Nanobody mutations against a Microbacterium YdeI/OmpD-associated protein

The target is a YdeI/OmpD-associated family protein from Microbacterium, or possibly one domain of it. The site is mostly helical, with a few loop residues, and mixes hydrophobic and charged side chains.

Target sequence: TELGVEIGDTVDATIDLDGDDRVTEVPADLAAALDAADVRDAFDALAPSRRTEIVRGVVEAKKSETRERRIQAAVDGLT

Starting nanobody: QVQLQESGGGLVQPGGSLRLSCAASGTTVSDSTMGWYRQAPGKERELVASIHLDGSTKYAESVEGRFTISRDNVKNTLYLQMNSLKPEDTAMYYCRDILLDSWGQGTQVTVSS

A model of the two together, with the target as the first chain:
């Protein structure tokens, strides 16, 4: 089931705007891969549109193999 | 939507030179890590060269000293200058936006006597 609206228990999110715009959520598997490769700071420093496109590509992958490949591609491009 | 279009491939004699181009739209080449890959018949696609966000470059050992990756941020275009070509460089060459895992359709390079 999906999460309800629980502002006090919000999921971890990366803030990439001045506080009044949308927040780009980083999926847990992408976040773990970025952390394991020690490139999370590099990811956070990307232009906001670049971060959004990377996350979209990972989230929209239908097959697990494609999702894993896109996560690794993001890590590779930041290493 | 990212679109990458390679050009500049062709038939060339050993020792010759070619310059490949990759025109990008829907992405800005200076805002990503960009790369050239190649795939010869019966082989897996391999990284040939990449250019990173900070401008640093990396090359496969088999091409180092002979190939040069560069980009033109005004034209939003990635290049691969290939010198001293050898028959083993024969392959389909692909442009890739590495961060986004987006690929061009490829351009054929054939090095033959």
């Amino acid at each position: 089931t999906e999460l309800g609206v629980e502002i006090g228990d919000t999921v971890d999110a990366t803030i990439d705007l001045d506080g009044d715009d949308r927040v780009t959520e980083v999926p847990a598997d992408l976040a773990a891969a970025l952390d394991a490769a020690d490139v999370r700071d590099a990811f956070d420093a990307l232009a906001p549109s670049r971060r959004t496109e990377i996350v979209r590509g990972v989230v929209e992958a239908k097959k697990s193999e494609t999702r894993e490949r896109r996560i690794q591609a993001a890590v590779d491009g930041l290493t | 939507q990212v679109q990458l279009q390679e050009s500049g491939g062709g038939l060339v004699q050993p020792g010759g030179s070619l310059r490949l181009s990759c025109a990008a739209s829907g992405t800005t080449v200076s805002d990503s890590t960009m790369g050239w890959y190649r795939q010869a018949p019966g082989k897996e696609r391999e990284l040939v060269a990449s250019i990173h966000l900070d401008g640093s470059t990396k090359y496969a050992e088999s091409v180092e000293g002979r190939f040069t990756i560069s980009r033109d941020n005004v034209k939003n275009t990635l290049y691969l200058q290939m010198n001293s070509l050898k028959p083993e460089d024969t392959a389909m060459y692909y442009c890739r936006d590495i961060l986004l895992d987006s690929w061009g359709q490829g351009t054929q390079v054939t090095v033959s006597s």

All structures and binding outcomes here come from computation, not experiment. Numbering is sequential along each chain, not by an antibody scheme, and residues belong to the nanobody unless marked as the target's. Each variant is made from the best design so far, called the parent sequence. CDR1, CDR2 and CDR3 are the nanobody's binding loops.

Q: With arginine 96 to aspartate in CDR3, does the nanobody still hold onto the target as well?

A: No, its predicted hold is far weaker. Arg96 only grazes target Ala73, yet the variant has no reliable pose. That contact does not explain the loss, though the charge reversal may matter.

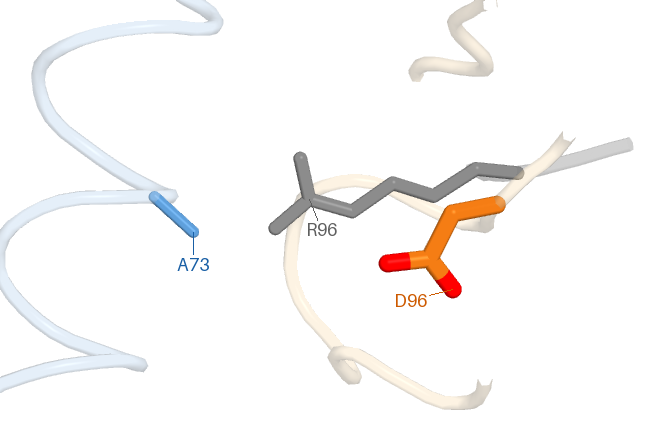
Arginine 96 to aspartate near target Ala73, with the old side chain gray, the new one orange and the target blue. Each close-up shows one of several predicted models, with close polar atoms joined by dashes; a bond that most other predictions lack is treated as absent in the text.

Q: Following aspartate 31 to glycine, serine 32 to threonine and aspartate 97 to tyrosine, how does binding compare with the parent sequence?

A: It is predicted to be far worse. All three original residues meet target Arg50, Asp97 through a salt bridge. Losing that charge pairing could contribute to the uncertain pose, but no mutation is tested alone.

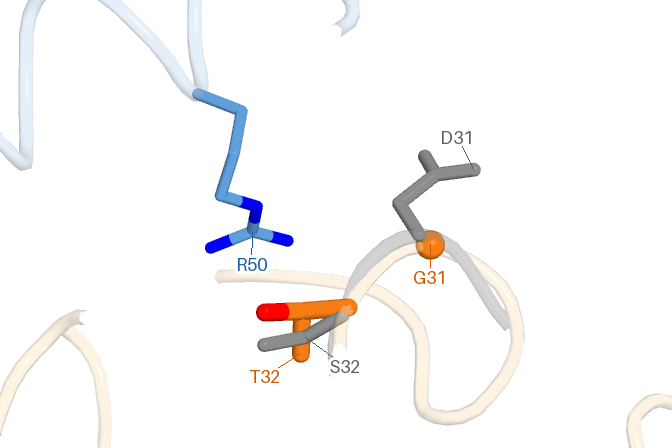
Aspartate 31 to glycine and serine 32 to threonine, overlaid on the earlier pose beside target Arg50.

Q: Is aspartate 54 to leucine in CDR2 an upgrade or a downgrade?

A: A predicted upgrade, and it becomes the parent sequence. Neither residue contacts the target steadily, so the benefit may be indirect. His52 gains hydrogen bonds to the backbone of target Leu78 and Thr79, and Leu99 reaches target Ile54.

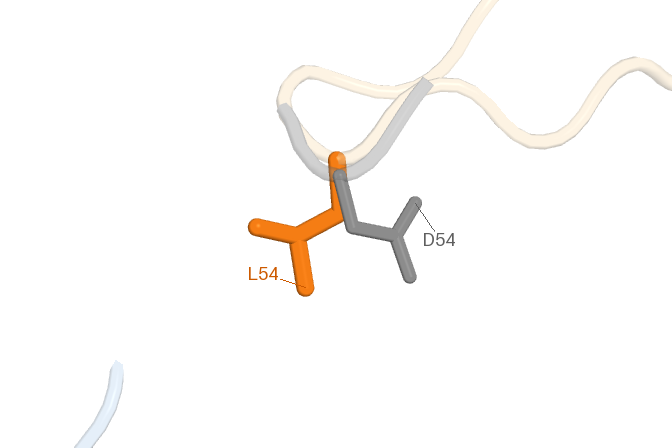
Aspartate 54 to leucine, with no target residue near enough to draw.

Q: Would leucine 99 to isoleucine with leucine 100 to glutamine be preferred?

A: No, the parent sequence is expected to bind far better. Both CDR3 leucines rest against target Arg50 and Ile54, whereas the variant cannot be placed reliably. Reshaping this hydrophobic pair and making half of it polar may spoil the fit.

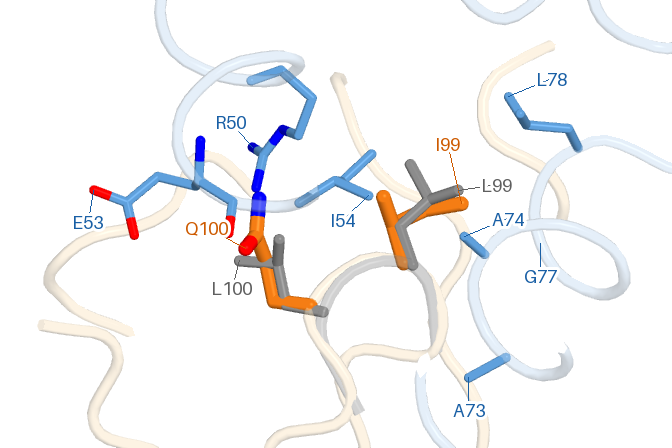
Leucine 99 to isoleucine and leucine 100 to glutamine, overlaid on the earlier pose near target Arg50, Ile54 and Leu78.

Q: Does the nanobody hold on as well after threonine 33 to isoleucine, leucine 99 to phenylalanine and aspartate 101 to glutamate?

A: No, its modelled hold is weaker. Phe99 reaches target Gly57 and Val58, and Glu101 pairs with target Arg69. However, the pose shifts and hydrogen bonds from Thr27, Thr33 and His52 disappear, perhaps outweighing the gains.

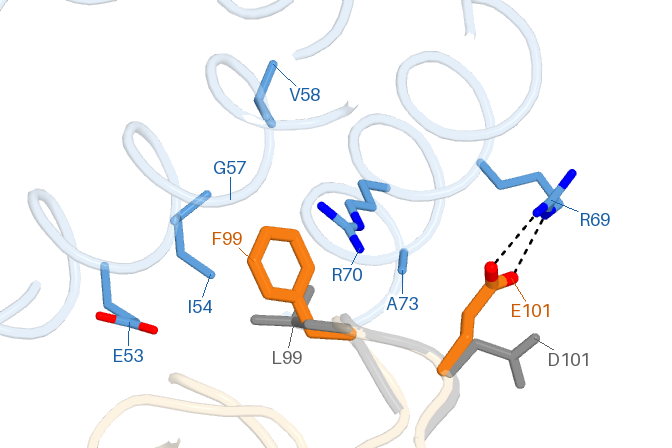
Leucine 99 to phenylalanine and aspartate 101 to glutamate near target Ile54, Val58 and Arg69, with the old binder overlaid on the new pose.

Q: Following serine 32 to glycine and leucine 53 to isoleucine, how does binding compare?

A: Predicted binding is comparable, and the parent sequence stays. Both positions only brush the target before and after, which may explain the tolerance.

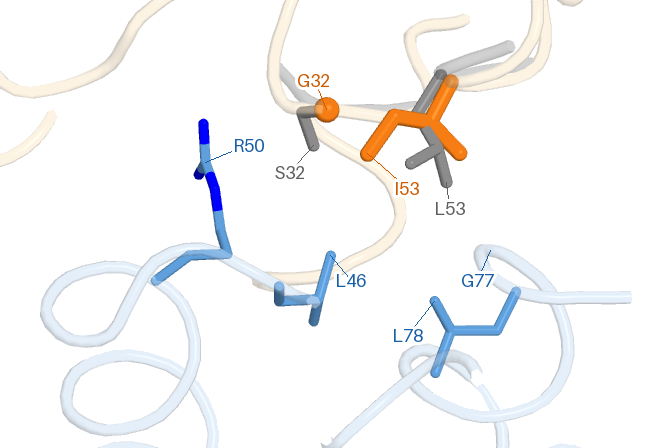
Serine 32 to glycine and leucine 53 to isoleucine near target Leu46, Arg50, Gly77 and Leu78.

Q: Is histidine 52 to tryptophan an upgrade or a downgrade?

A: A large predicted downgrade. His52 hydrogen-bonds to the backbone at the end of the target chain, and the variant finds no dependable pose. The bulkier ring may not fit there.

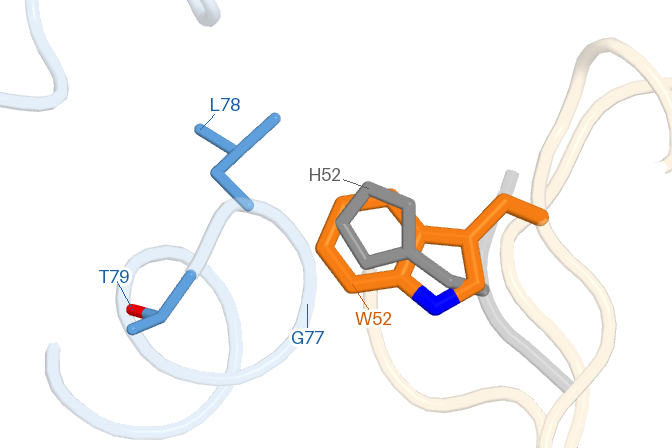
Histidine 52 to tryptophan near target Gly77, Leu78 and Thr79.

Q: Would serine 32 to asparagine with threonine 33 to phenylalanine, both in CDR1, be preferred?

A: Yes, it is predicted to bind better, and both mutations carry forward. In a shifted pose, Asn32 lies against target Arg50, while Phe33 covers target Ala73, Asp76 and Gly77. Alanine and glycine leave room on a helix for a flat ring, which may repay the loss of threonine's hydrogen bond, though neither mutation is isolated.

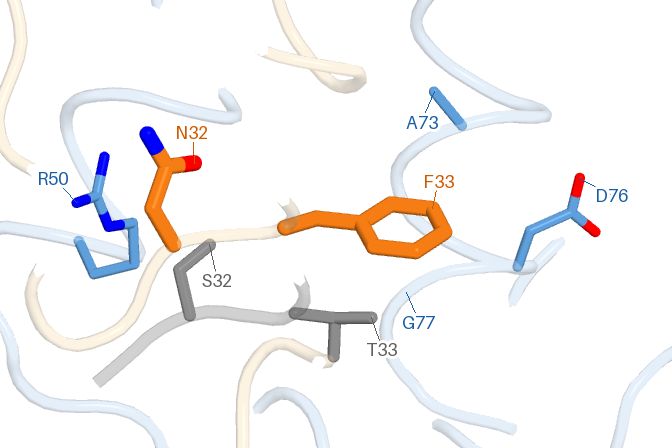
Serine 32 to asparagine and threonine 33 to phenylalanine near target Arg50, Ala73, Asp76 and Gly77.

Q: Does the nanobody hold on as well with threonine 28 to glutamine, valine 29 to isoleucine and asparagine 32 to serine?

A: No, its computed hold is far weaker. Thr28 hydrogen-bonds to target Arg50 and Asn32 leans on it, while Val29 makes no steady contact. The variant's pose is uncertain, possibly because the loop no longer fits around that arginine.

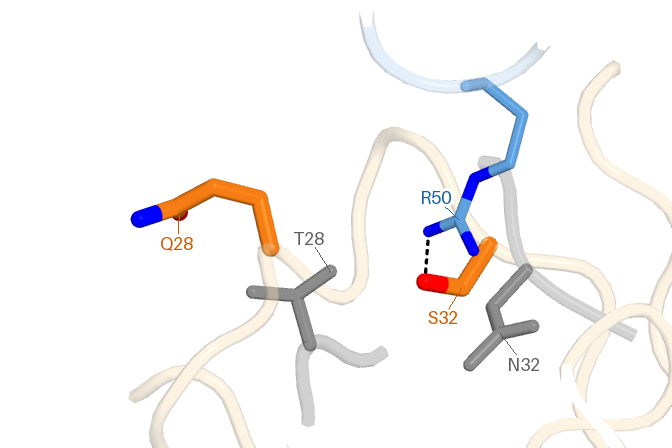
Threonine 28 to glutamine and asparagine 32 to serine beside target Arg50.

Q: Following histidine 52 to valine, how does binding compare?

A: It is predicted to be worse. Valine still touches target Gly77, but its nonpolar side chain cannot replace histidine's hydrogen bonds to the backbone of target Asp76 and Thr79, the likely cost.

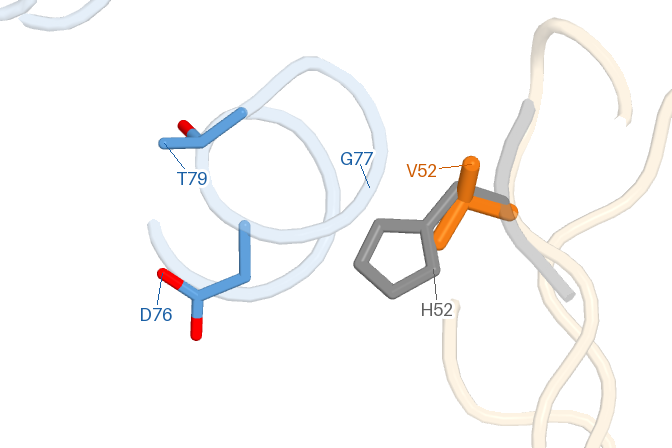
Histidine 52 to valine near target Asp76, Gly77 and Thr79.

Q: Is the variant with serine 30 to arginine, phenylalanine 33 to tyrosine and leucine 99 to isoleucine an upgrade or a downgrade?

A: A predicted upgrade, and all three are kept. Each position retains its partners, so the contacts single out no cause. Elsewhere, Leu53 gains contact with target Ile54, and Leu100 with target Arg70.

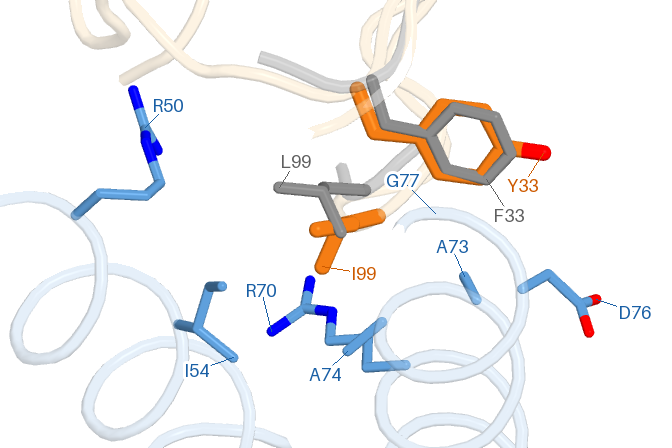
Leucine 99 to isoleucine and phenylalanine 33 to tyrosine near target Ile54, Ala73, Ala74 and Gly77.

Q: Would isoleucine 99 to valine be preferred?

A: No, the parent sequence has far better predicted binding. Valine, one carbon smaller, keeps target Ala73 and Ala74 but misses target Ile54, and Leu100 loses target Arg70. Reach appears to matter here.

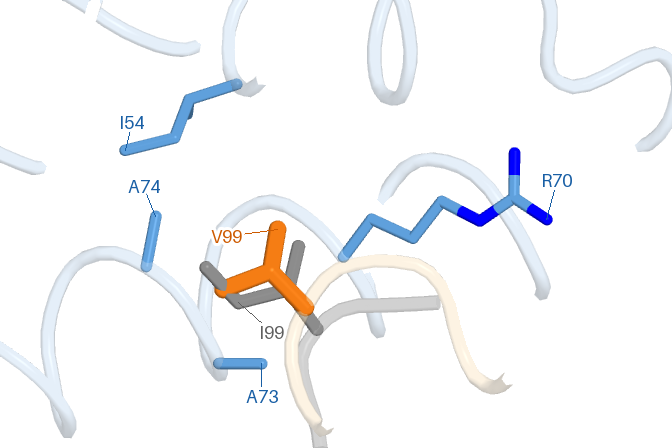
Isoleucine 99 to valine near target Ile54, Arg70, Ala73 and Ala74.

Q: Does the nanobody hold on as well when isoleucine 99 to valine accompanies aspartate 101 to serine?

A: No, its predicted hold is far weaker, with no trustworthy pose. Serine cannot form Asp101's salt bridge to target Arg69, but valine alone is already very costly, so serine's share is unclear.

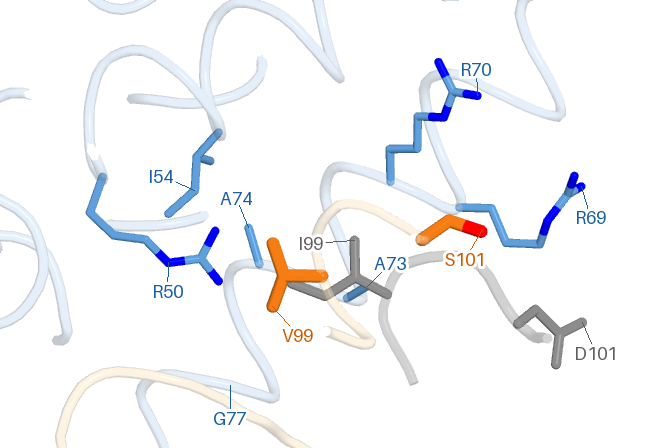
Isoleucine 99 to valine and aspartate 101 to serine near target Ile54, Arg69 and Ala73.

Q: Following aspartate 31 to glutamine and isoleucine 99 to phenylalanine, how does binding compare?

A: Modelled binding improves, making this the parent sequence. Gln31 adds contact with target Leu46 and a hydrogen bond to the backbone of target Ala47. Phe99 spans target Ile54, Gly57, Val58, Arg70 and Ala74, and its backbone hydrogen-bonds to target Arg69. The ring plausibly fills this largely hydrophobic patch more fully.

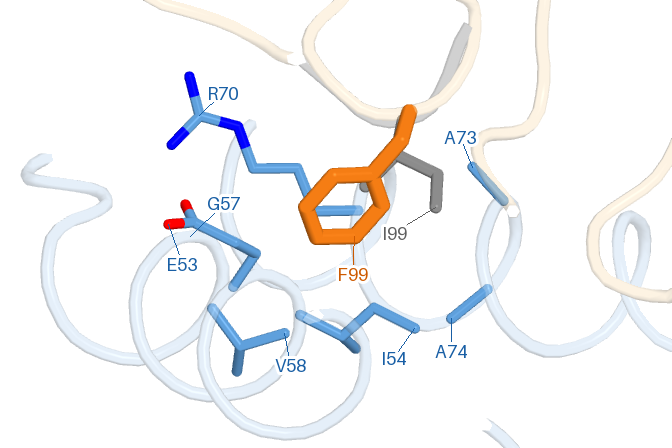
Isoleucine 99 to phenylalanine near target Ile54, Gly57, Val58, Arg70 and Ala74.

Q: Is the variant with arginine 30 to lysine, tyrosine 33 to histidine and phenylalanine 99 to tyrosine an upgrade or a downgrade?

A: A large predicted downgrade, leaving no reliable pose. Arg30 bonds through its backbone, so the rings are likelier causes. Histidine offers less surface to the target helix, and Tyr99 may push a hydroxyl into nonpolar surroundings.

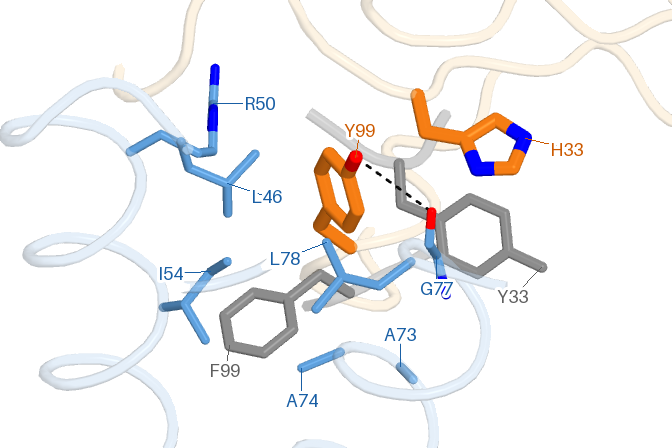
Phenylalanine 99 to tyrosine and tyrosine 33 to histidine near target Ile54, Ala73, Ala74 and Gly77.

Q: Would tyrosine 33 to phenylalanine, leucine 54 to isoleucine and serine 56 to aspartate be preferred together?

A: No, the parent sequence is expected to bind far better. By now Leu54 nestles against target Ala42, Leu46 and Leu78, whereas isoleucine only skims the surface. Phe33 keeps its partners, so the loss may stem from branching at position 54 or the new charge at 56.

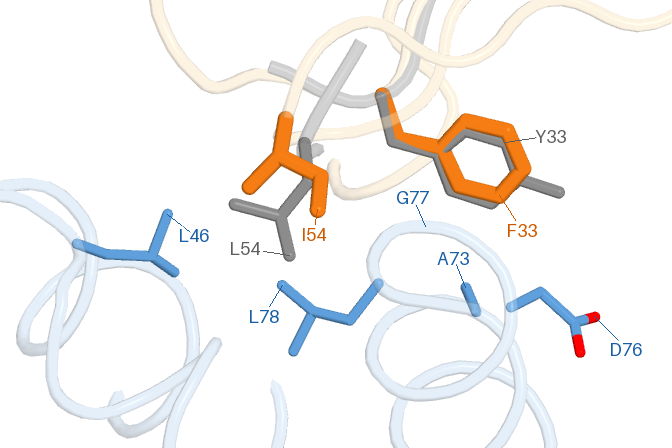
Tyrosine 33 to phenylalanine and leucine 54 to isoleucine near target Leu46, Gly77 and Leu78, with the old binder overlaid on the new pose.

Q: Does the nanobody hold on as well with histidine 52 to lysine, leucine 53 to tryptophan and aspartate 101 to glutamine?

A: No, its computed hold is weaker. All three new residues form hydrogen bonds, but Leu54 loses target Ala42 and Leu78. Bulky Trp53 may displace its neighbor, trading away useful packing.

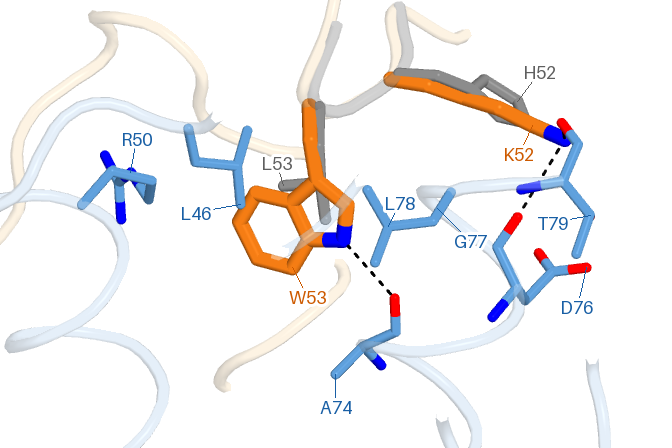
Leucine 53 to tryptophan and histidine 52 to lysine near target Arg50, Ala74, Gly77 and Thr79.

Q: Following arginine 30 to serine and phenylalanine 99 to leucine, how does binding compare?

A: It is predicted to be worse. Ser30 preserves the backbone hydrogen bond to target Arg50, while Leu99 falls short of target Gly57, Val58 and Arg70. That lost coverage is the likelier cause.

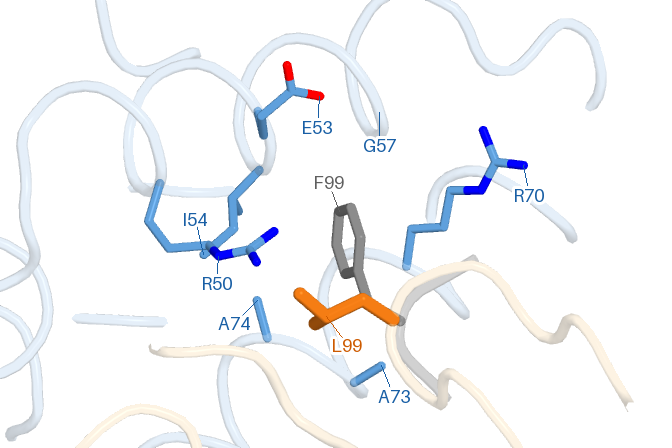
Phenylalanine 99 to leucine near target Ile54, Gly57, Arg70 and Ala74.

Q: Is glutamine 31 to aspartate an upgrade or a downgrade?

A: Neither; it is a predicted sideways move, and Gln31 stays. Aspartate gives up target Leu46 and Ala47 but keeps the backbone hydrogen bond to target Arg50. This suggests that Phe99 supplies most of the gain seen when it arrives with Gln31.

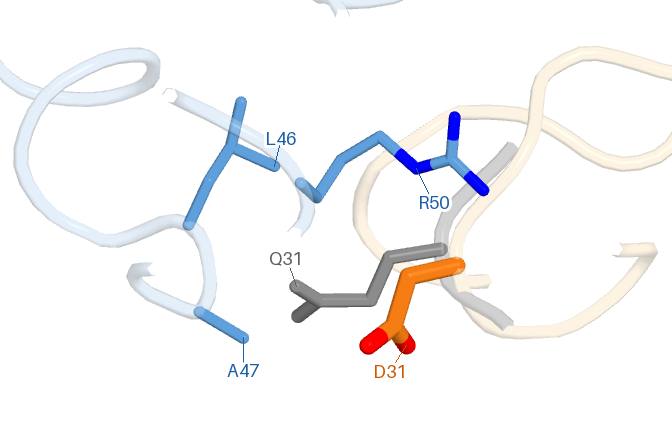
Glutamine 31 to aspartate near target Leu46, Ala47 and Arg50.

The best design overall carries Arg30, Gln31, Asn32, Tyr33, Leu54 and Phe99. It is predicted to bind far better than the starting nanobody, with a confidently modelled interface.

Final sequence: QVQLQESGGGLVQPGGSLRLSCAASGTTVRQNYMGWYRQAPGKERELVASIHLLGSTKYAESVEGRFTISRDNVKNTLYLQMNSLKPEDTAMYYCRDIFLDSWGQGTQVTVSS

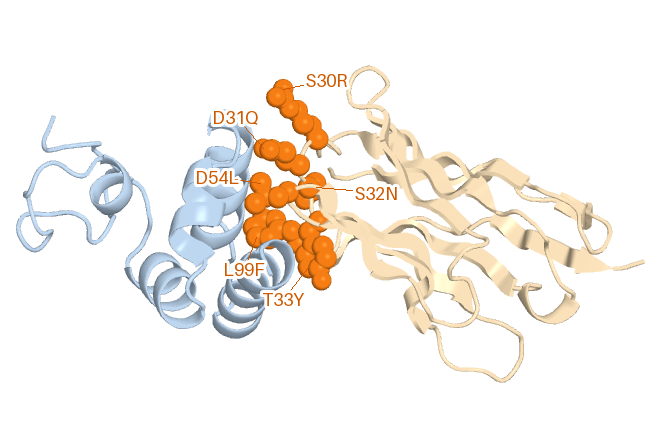
The final complex, with the target pale blue, the binder pale orange and side chains that differ from the start as orange spheres.

For this target, the predictions favor hydrophobic packing supported by hydrogen bonds. Position 99 does best with a large nonpolar side chain, here phenylalanine, reaching target Ile54, Gly57 and Val58. Leucines at 53 and 54 cover target Leu46 and Leu78, and tyrosine or phenylalanine at 33 suits the surface around target Ala73 and Gly77. Histidine at 52 supplies hydrogen bonding to the target backbone. Thr28, Asn32 and the CDR1 backbone surround target Arg50, with either glutamine or aspartate accepted at 31.

The predictions disfavor valine at 99, tryptophan or valine at 52, and aspartate in place of Arg96. Combined mutations also suggest, less firmly, avoiding added polarity at 99 and 100, isoleucine at 54, and disruption of the contacts around target Arg50.